The starting design is a nanobody that sits against a helix and a neighbouring strand of its target, a bacterial DUF5615 domain-containing protein. Every structure here is a computed model, and every binding outcome is a prediction drawn from such models.

Target sequence: MKILLDTCINARVRTDLQTAGYDVVWSGDWPKDPGDEEILATAYRESRILVTLDKDFGELAILRGNPHCGILRLVNLSTKEQSIVCLRVLQLYGDELFSGAIVTAELDRVRIRPPENRA

Starting nanobody: EVQLVESGGRLVRTGGSLRLSCAASGLTLSDYFVSWFRQAPGKEREVVADIMPKTGATWHADFVKGRFTISRDNAKNTVYLQMNSLKPEDTAVYYCARIEKGEYELEFHWGQGTQVTVSS

Residues are numbered sequentially along each chain, without an antibody scheme, and all substitutions are in the binder. On the helix, target Arg88 forms a salt bridge with binder Asp50, hydrogen-bonds to Ser35 and lies against Phe33 and Ile99. The binder's CDR3 loop joins the strand through backbone hydrogen bonds, from Tyr104 to target Ile112 and from Leu106 to target Val110, while its Lys101 reaches target Glu96. Each trial is compared with the baseline, the best design so far.

## Trial 1: Position 108

Problem: Is Phe108→Tyr a predicted binding upgrade over the starting design?

Solution: No, it's a sideways move, and Phe108 stays. Phenylalanine rests against target Asp108, whereas tyrosine hydrogen-bonds to that residue's backbone. Binder Leu106 gains contact with target Arg109, but the binder loses its links from Ser35 to target Arg88, Phe37 to target Leu107 and Arg45 to target Asp108. The gains and losses may cancel.

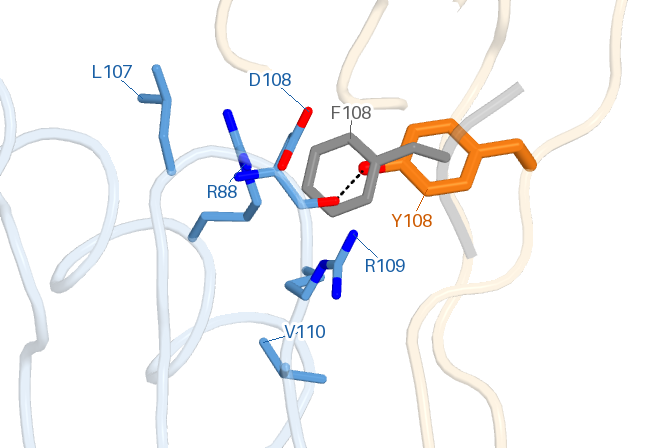
Phe108→Tyr near target Leu107, Asp108 and Arg109, with the old side chain gray, the new one orange and target residues blue. Each close-up shows one of several predicted models, with close polar atoms joined by dashes; the discussion ignores those that don't recur across predictions.

## Trial 2: Positions 35, 104 and 108

Problem: Would Ser35→Trp/Tyr104→Glu/Phe108→Glu tighten or loosen the modelled grip?

Solution: Loosen it greatly, so the baseline stands. The original residues contact target Arg88, Ile112, Pro114 and Asp108, but the variant cannot be placed reliably. Tryptophan may crowd the arginine, and binder Glu108 may repel target Asp108.

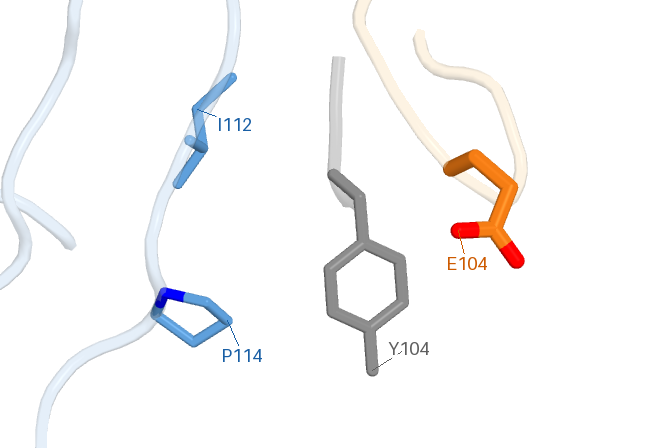
Tyr104→Glu laid onto the earlier pose, beside target Ile112 and Pro114.

## Trial 3: Position 52

Problem: How does predicted binding shift, if at all, with Met52→Ser?

Solution: It shifts upward, and Ser52 joins the baseline. This CDR2 methionine only grazes target Gln91, and serine makes no lasting contact. Removing a long, little-used side chain may ease the fit, though no new contact explains the gain.

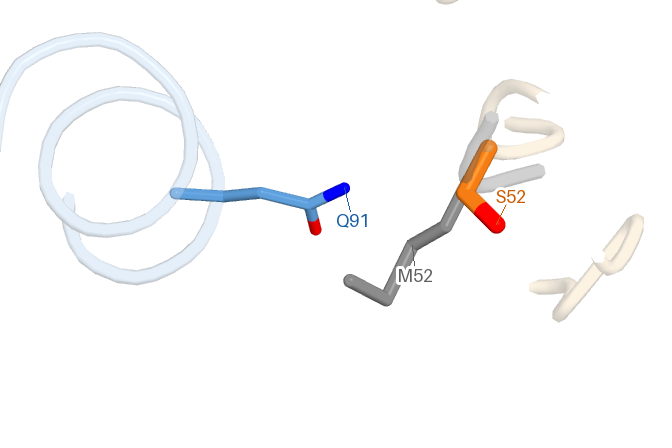
Met52→Ser near target Gln91.

## Trial 4: Positions 100, 102 and 103

Problem: Assume Glu100→Asp/Gly102→Thr/Glu103→Pro is introduced. Is binding predicted to drop?

Solution: Yes, it is, and the set is discarded. Binder position 100 still has no stable contact, 102 keeps its backbone hydrogen bond to target Tyr93, and 103 still brushes target Ile112 and Pro114. These contacts don't explain the drop, though threonine and proline may restrict the shape of CDR3.

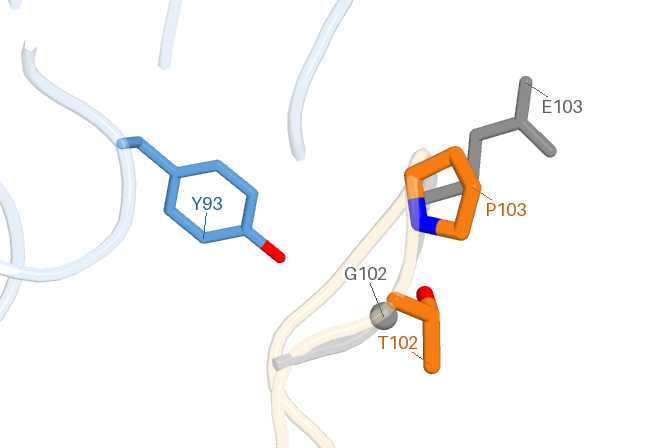
Gly102→Thr/Glu103→Pro with target Tyr93.

## Trial 5: Positions 33, 53 and 102

Problem: Is Phe33→Arg/Pro53→Asp/Gly102→Arg better, worse or the same for predicted binding?

Solution: Far worse, so nothing carries forward. In the baseline, Phe33 lies against target Arg88, Gln91 and Leu92, Pro53 skims that glutamine, and Gly102 bonds to target Tyr93. The variant finds no dependable pose. Trading an aromatic ring for a positive charge beside target Arg88 is one possible cause.

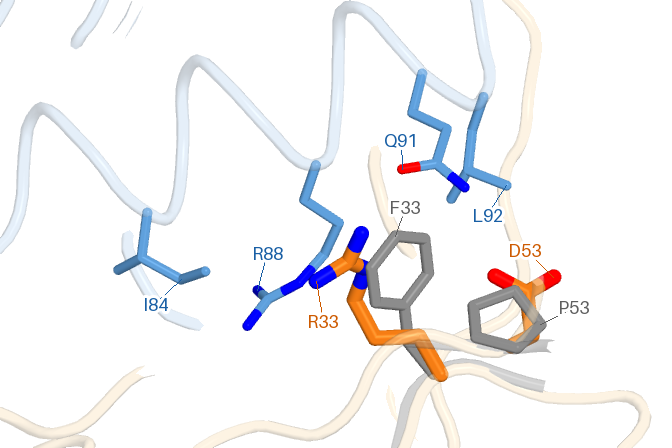
Phe33→Arg/Pro53→Asp overlaid on the earlier pose, with target Arg88, Gln91 and Leu92.

## Trial 6: Positions 103, 106 and 108

Problem: Is Glu103→Leu/Leu106→Trp/Phe108→Asp likely to strengthen binding?

Solution: No, it is predicted to weaken it sharply, and the baseline holds. Binder Glu103 is peripheral, but Leu106 nestles against target Leu92, Tyr93 and Val110, and Phe108 meets target Asp108. The variant's placement is uncertain. Tryptophan may be too bulky, and the new aspartate would face another negative charge.

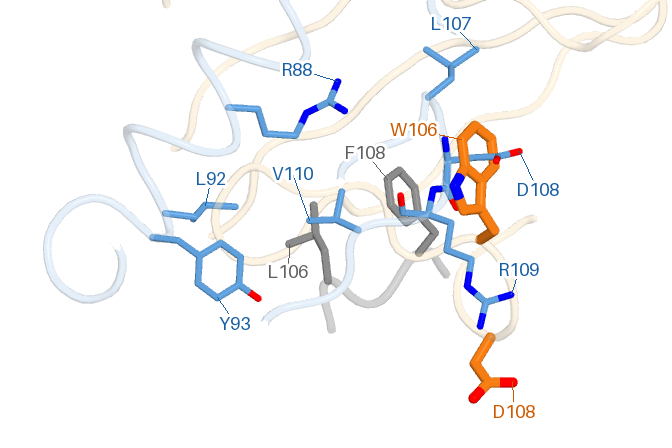
Leu106→Trp/Phe108→Asp laid onto the earlier pose, with target Tyr93, Asp108 and Val110.

## Trial 7: Position 101

Problem: Is Lys101→Tyr an upgrade over the baseline?

Solution: No, it's a large predicted downgrade, and Lys101 stays. Lysine runs along target Leu92 and Tyr93, hydrogen-bonds to the leucine's backbone and forms a salt bridge with target Glu96. Tyrosine lacks both its charge and its flexibility, which may be why no convincing complex emerges.

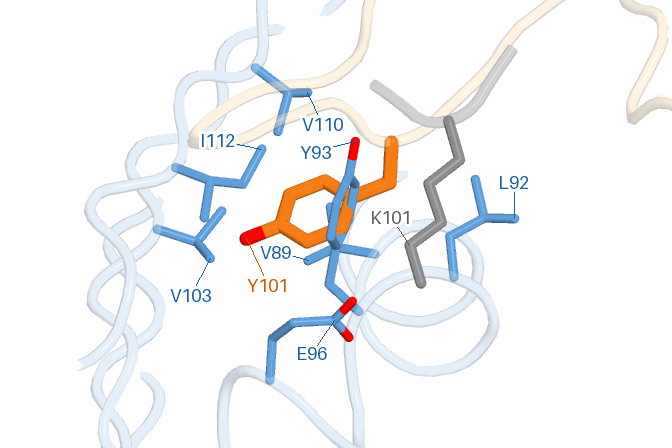
Lys101→Tyr overlaid on the earlier pose, with target Leu92, Tyr93 and Glu96.

## Trial 8: Positions 35, 99 and 103

Problem: Would Ser35→Asp/Ile99→Gln/Glu103→Phe tighten or loosen the grip?

Solution: Loosen it severely, the prediction says, so the set is dropped. Binder Ser35 and Ile99 both engage target Arg88, while Glu103 hardly meets the target. The variant has no trustworthy pose. Aspartate might seem to suit an arginine, but binder Asp50 already supplies that charge, and glutamine gives up nonpolar packing. Neither effect is isolated here.

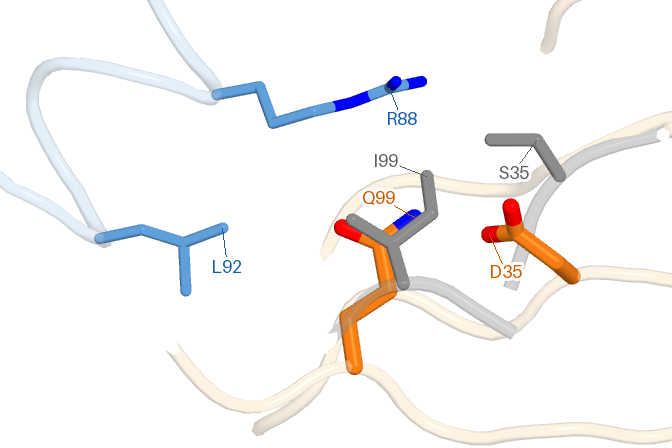
Ser35→Asp/Ile99→Gln near target Arg88 and Leu92.

## Trial 9: Position 55

Problem: How does computed binding shift, if at all, with Thr55→Ser?

Solution: It doesn't shift appreciably, and Thr55 remains. Neither residue holds a contact with the target, so losing a methyl group in this part of CDR2 probably matters little.

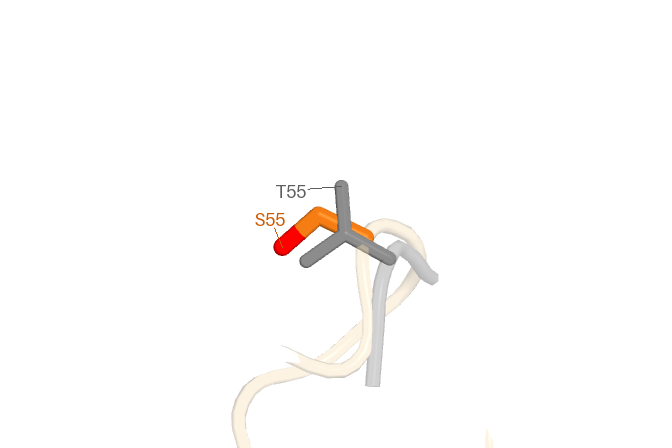
Thr55→Ser, with no target residue close enough to draw.

## Trial 10: Positions 30, 59 and 104

Problem: Assume Ser30→Arg/Trp59→Met/Tyr104→Leu is introduced. Is binding predicted to drop?

Solution: No, it's predicted to rise, and all three enter the baseline. Where Trp59 in CDR2 rests on target Ile84, methionine also reaches target Asp16 and Leu87. Leu104 keeps tyrosine's backbone bond to target Ile112 and its packing against target Pro114, while position 30 has no stable contact either way.

Binder Val47 gains packing and a backbone hydrogen bond with target Glu81, although binder Glu46 now sits near that like charge. Flexible methionine may follow the helical surface better, but no single substitution can take the credit.

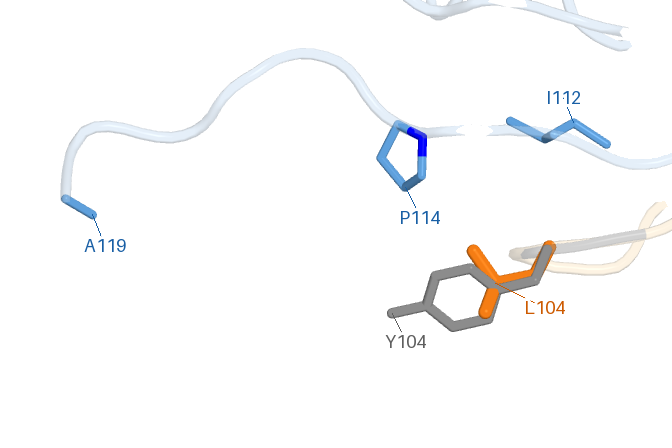
Tyr104→Leu with target Ile112, Pro114 and Ala119.

## Trial 11: Position 55 again

Problem: Is Thr55→Ser better, worse or the same against this updated baseline?

Solution: About the same in predicted binding, so threonine stays. As before, neither side chain engages the target steadily.

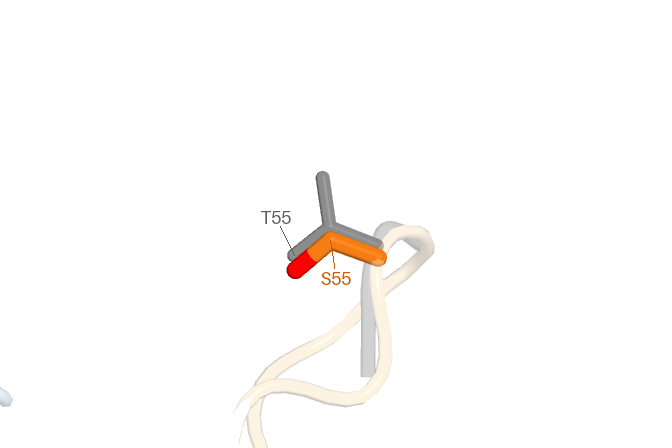
Thr55→Ser, with no target residue within drawing range.

## Trial 12: Position 101 again

Problem: Is Lys101→Asn likely to strengthen binding?

Solution: No, it is expected to weaken it greatly, and lysine is retained. Asparagine still touches target Tyr93, but loses the salt bridge to target Glu96 and both the packing and the hydrogen bond with target Leu92. Together with the tyrosine result, this suggests that the site needs a positive charge on a long, slender chain.

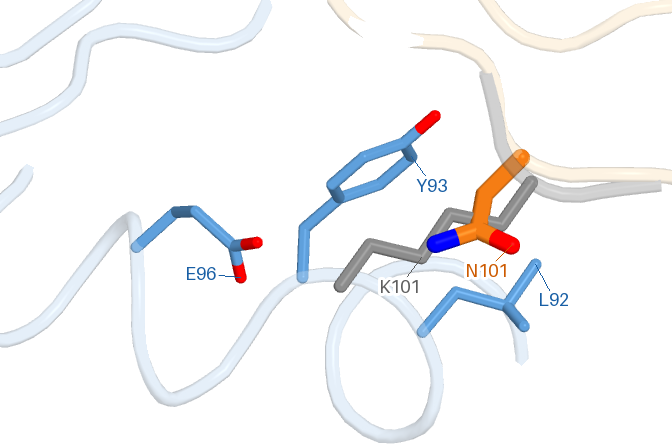
Lys101→Asn beside target Leu92, Tyr93 and Glu96.

## Trial 13: Position 104

Problem: Is Leu104→Ile an upgrade for predicted binding?

Solution: No, it's a sideways move, and Leu104 stays. Isoleucine loses the contact with target Pro114 but preserves the backbone hydrogen bond to target Ile112. The backbone pairing may count for more here than the exact side-chain shape.

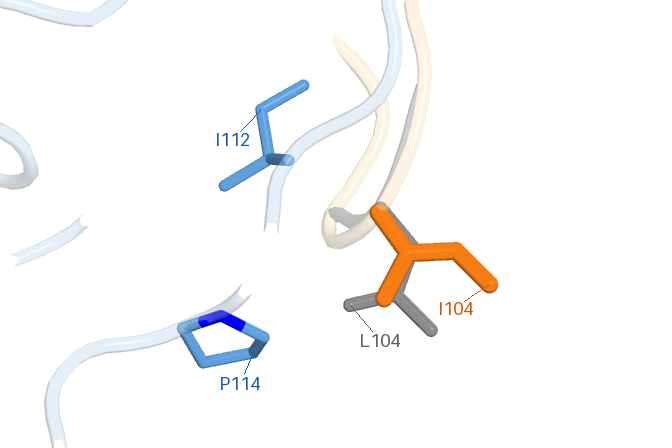
Leu104→Ile beside target Ile112 and Pro114.

## Trial 14: Positions 56, 101 and 106

Problem: Would Gly56→Asp/Lys101→Arg/Leu106→Tyr tighten or loosen the modelled grip?

Solution: Loosen it greatly, leaving the baseline unchanged. Binder Gly56 has no regular partner, whereas Lys101 pairs with target Glu96 and Leu106 with target Val110. The variant settles into no reliable arrangement. Arginine keeps the charge, but its broader tip or the tyrosine ring may fit poorly, and replacing glycine could also strain CDR2.

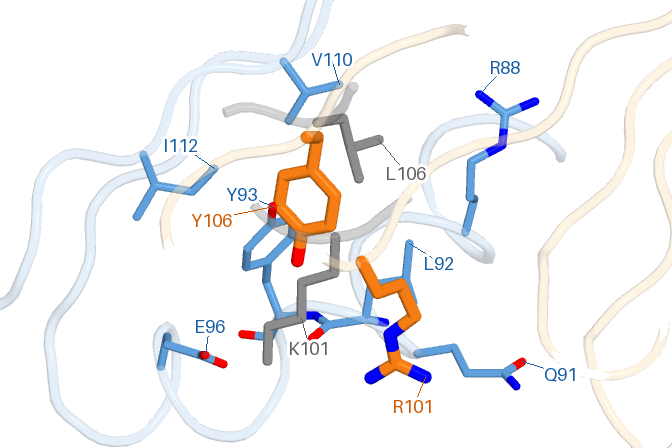
Lys101→Arg/Leu106→Tyr laid onto the earlier pose, with target Leu92, Tyr93, Glu96 and Val110.

## Trial 15: Position 50

Problem: How does predicted binding shift, if at all, with Asp50→Leu?

Solution: It shifts steeply downward, so Asp50 is kept. Aspartate touches target Ile84 and forms a salt bridge with target Arg88, while the leucine variant cannot be positioned with confidence. Leucine is similar in shape but nonpolar, so it probably leaves the arginine's charge unanswered within the interface.

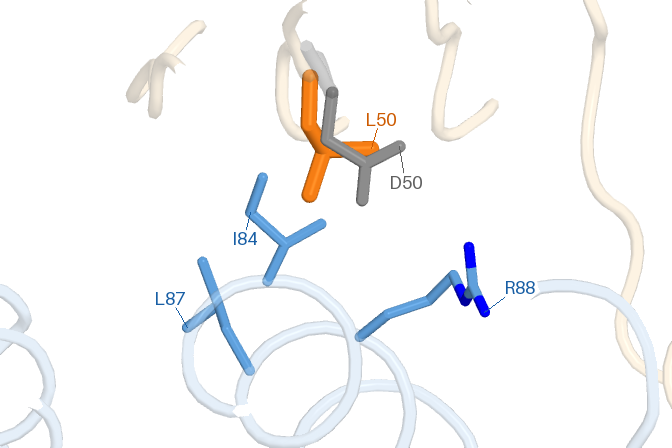
Asp50→Leu near target Ile84, Leu87 and Arg88.

## Trial 16: Position 54

Problem: Assume Lys54→Gly is introduced. Is binding predicted to drop?

Solution: No, it's predicted to rise, and Gly54 joins the baseline. Neither residue contacts the target steadily, so the effect seems indirect. Binder Met59 gains target Ser83, and binder Glu46 no longer sits close to the like charge of target Glu81. In exchange, Val47 loses its backbone bond to that glutamate, and binder Phe63 leaves target Lys80. Glycine may let CDR2 settle more comfortably.

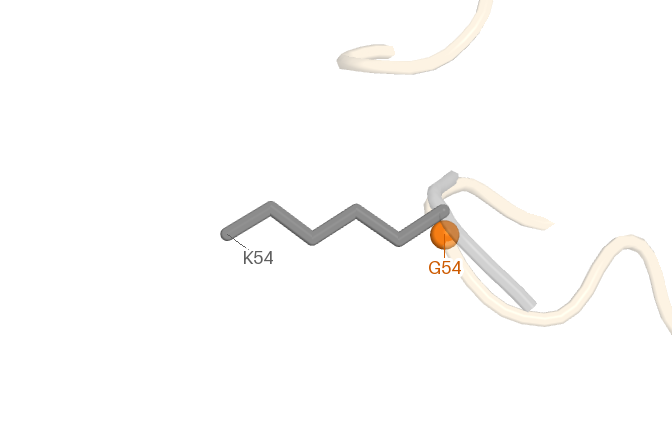
Lys54→Gly, with no target residue near enough to show.

## Trial 17: Positions 59, 104 and 106

Problem: Is Met59→Phe/Leu104→Trp/Leu106→Phe better, worse or the same as the baseline?

Solution: Far worse in predicted binding, and it is not adopted. Phe59 keeps target Ile84 but trades methionine's other partners for target Lys80, Glu81 and Leu107. Trp104 and Phe106 lose the backbone pairing with target Ile112 and Val110, even though Phe106 touches more of the target than leucine does.

The binder also shifts, breaking the bonds from Ser35 to target Arg88 and from Arg45 to target Asp108. The larger rings together seem to push it out of register.

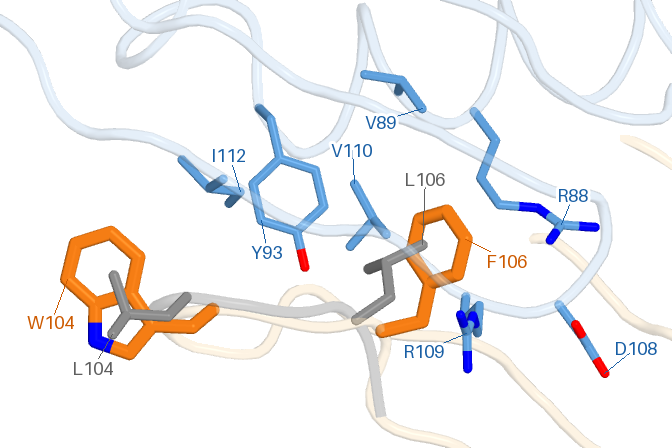
Leu104→Trp/Leu106→Phe with target Arg88, Tyr93, Val110 and Ile112.

## What the target wants

The best design carries Ser30→Arg/Met52→Ser/Lys54→Gly/Trp59→Met/Tyr104→Leu and is predicted to bind far better than the starting nanobody.

Final sequence: EVQLVESGGRLVRTGGSLRLSCAASGLTLRDYFVSWFRQAPGKEREVVADISPGTGATMHADFVKGRFTISRDNAKNTVYLQMNSLKPEDTAVYYCARIEKGELELEFHWGQGTQVTVSS

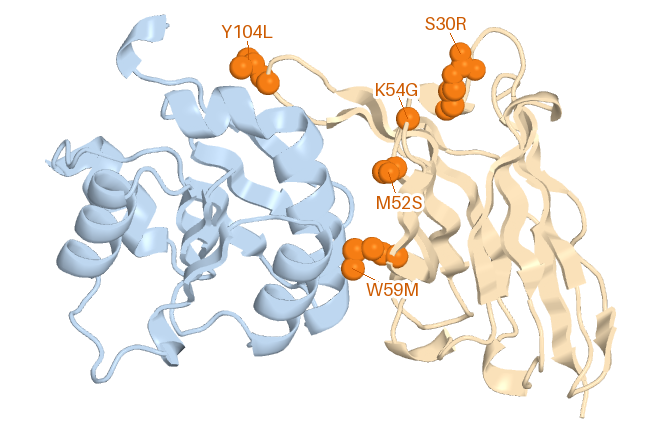
The whole final complex, with the target pale blue, the binder pale orange and side chains that differ from the start as orange spheres.

The predictions favor two charged anchors, both supported by single substitutions: binder Asp50 for target Arg88, and the long, positive Lys101 for target Glu96. Around that arginine, the best design keeps aromatic Phe33, small polar Ser35 and nonpolar Ile99. Its framework adds salt bridges from Arg45 to target Asp108 and from Asp62 to target Arg12.

Along the target strand, the predictions favor intact backbone pairing, with leucine or isoleucine at binder position 104, leucine at 106 and an uncharged aromatic ring at 108. In CDR2 they favor small residues at 52 and 54, and possibly flexible methionine at 59.

They argue most directly against removing the charge of either anchor. Aromatic bulk at binder position 106, acids at 108 and replacements for Ser35 or Gly102 also look best avoided, though that evidence comes only from combined substitutions.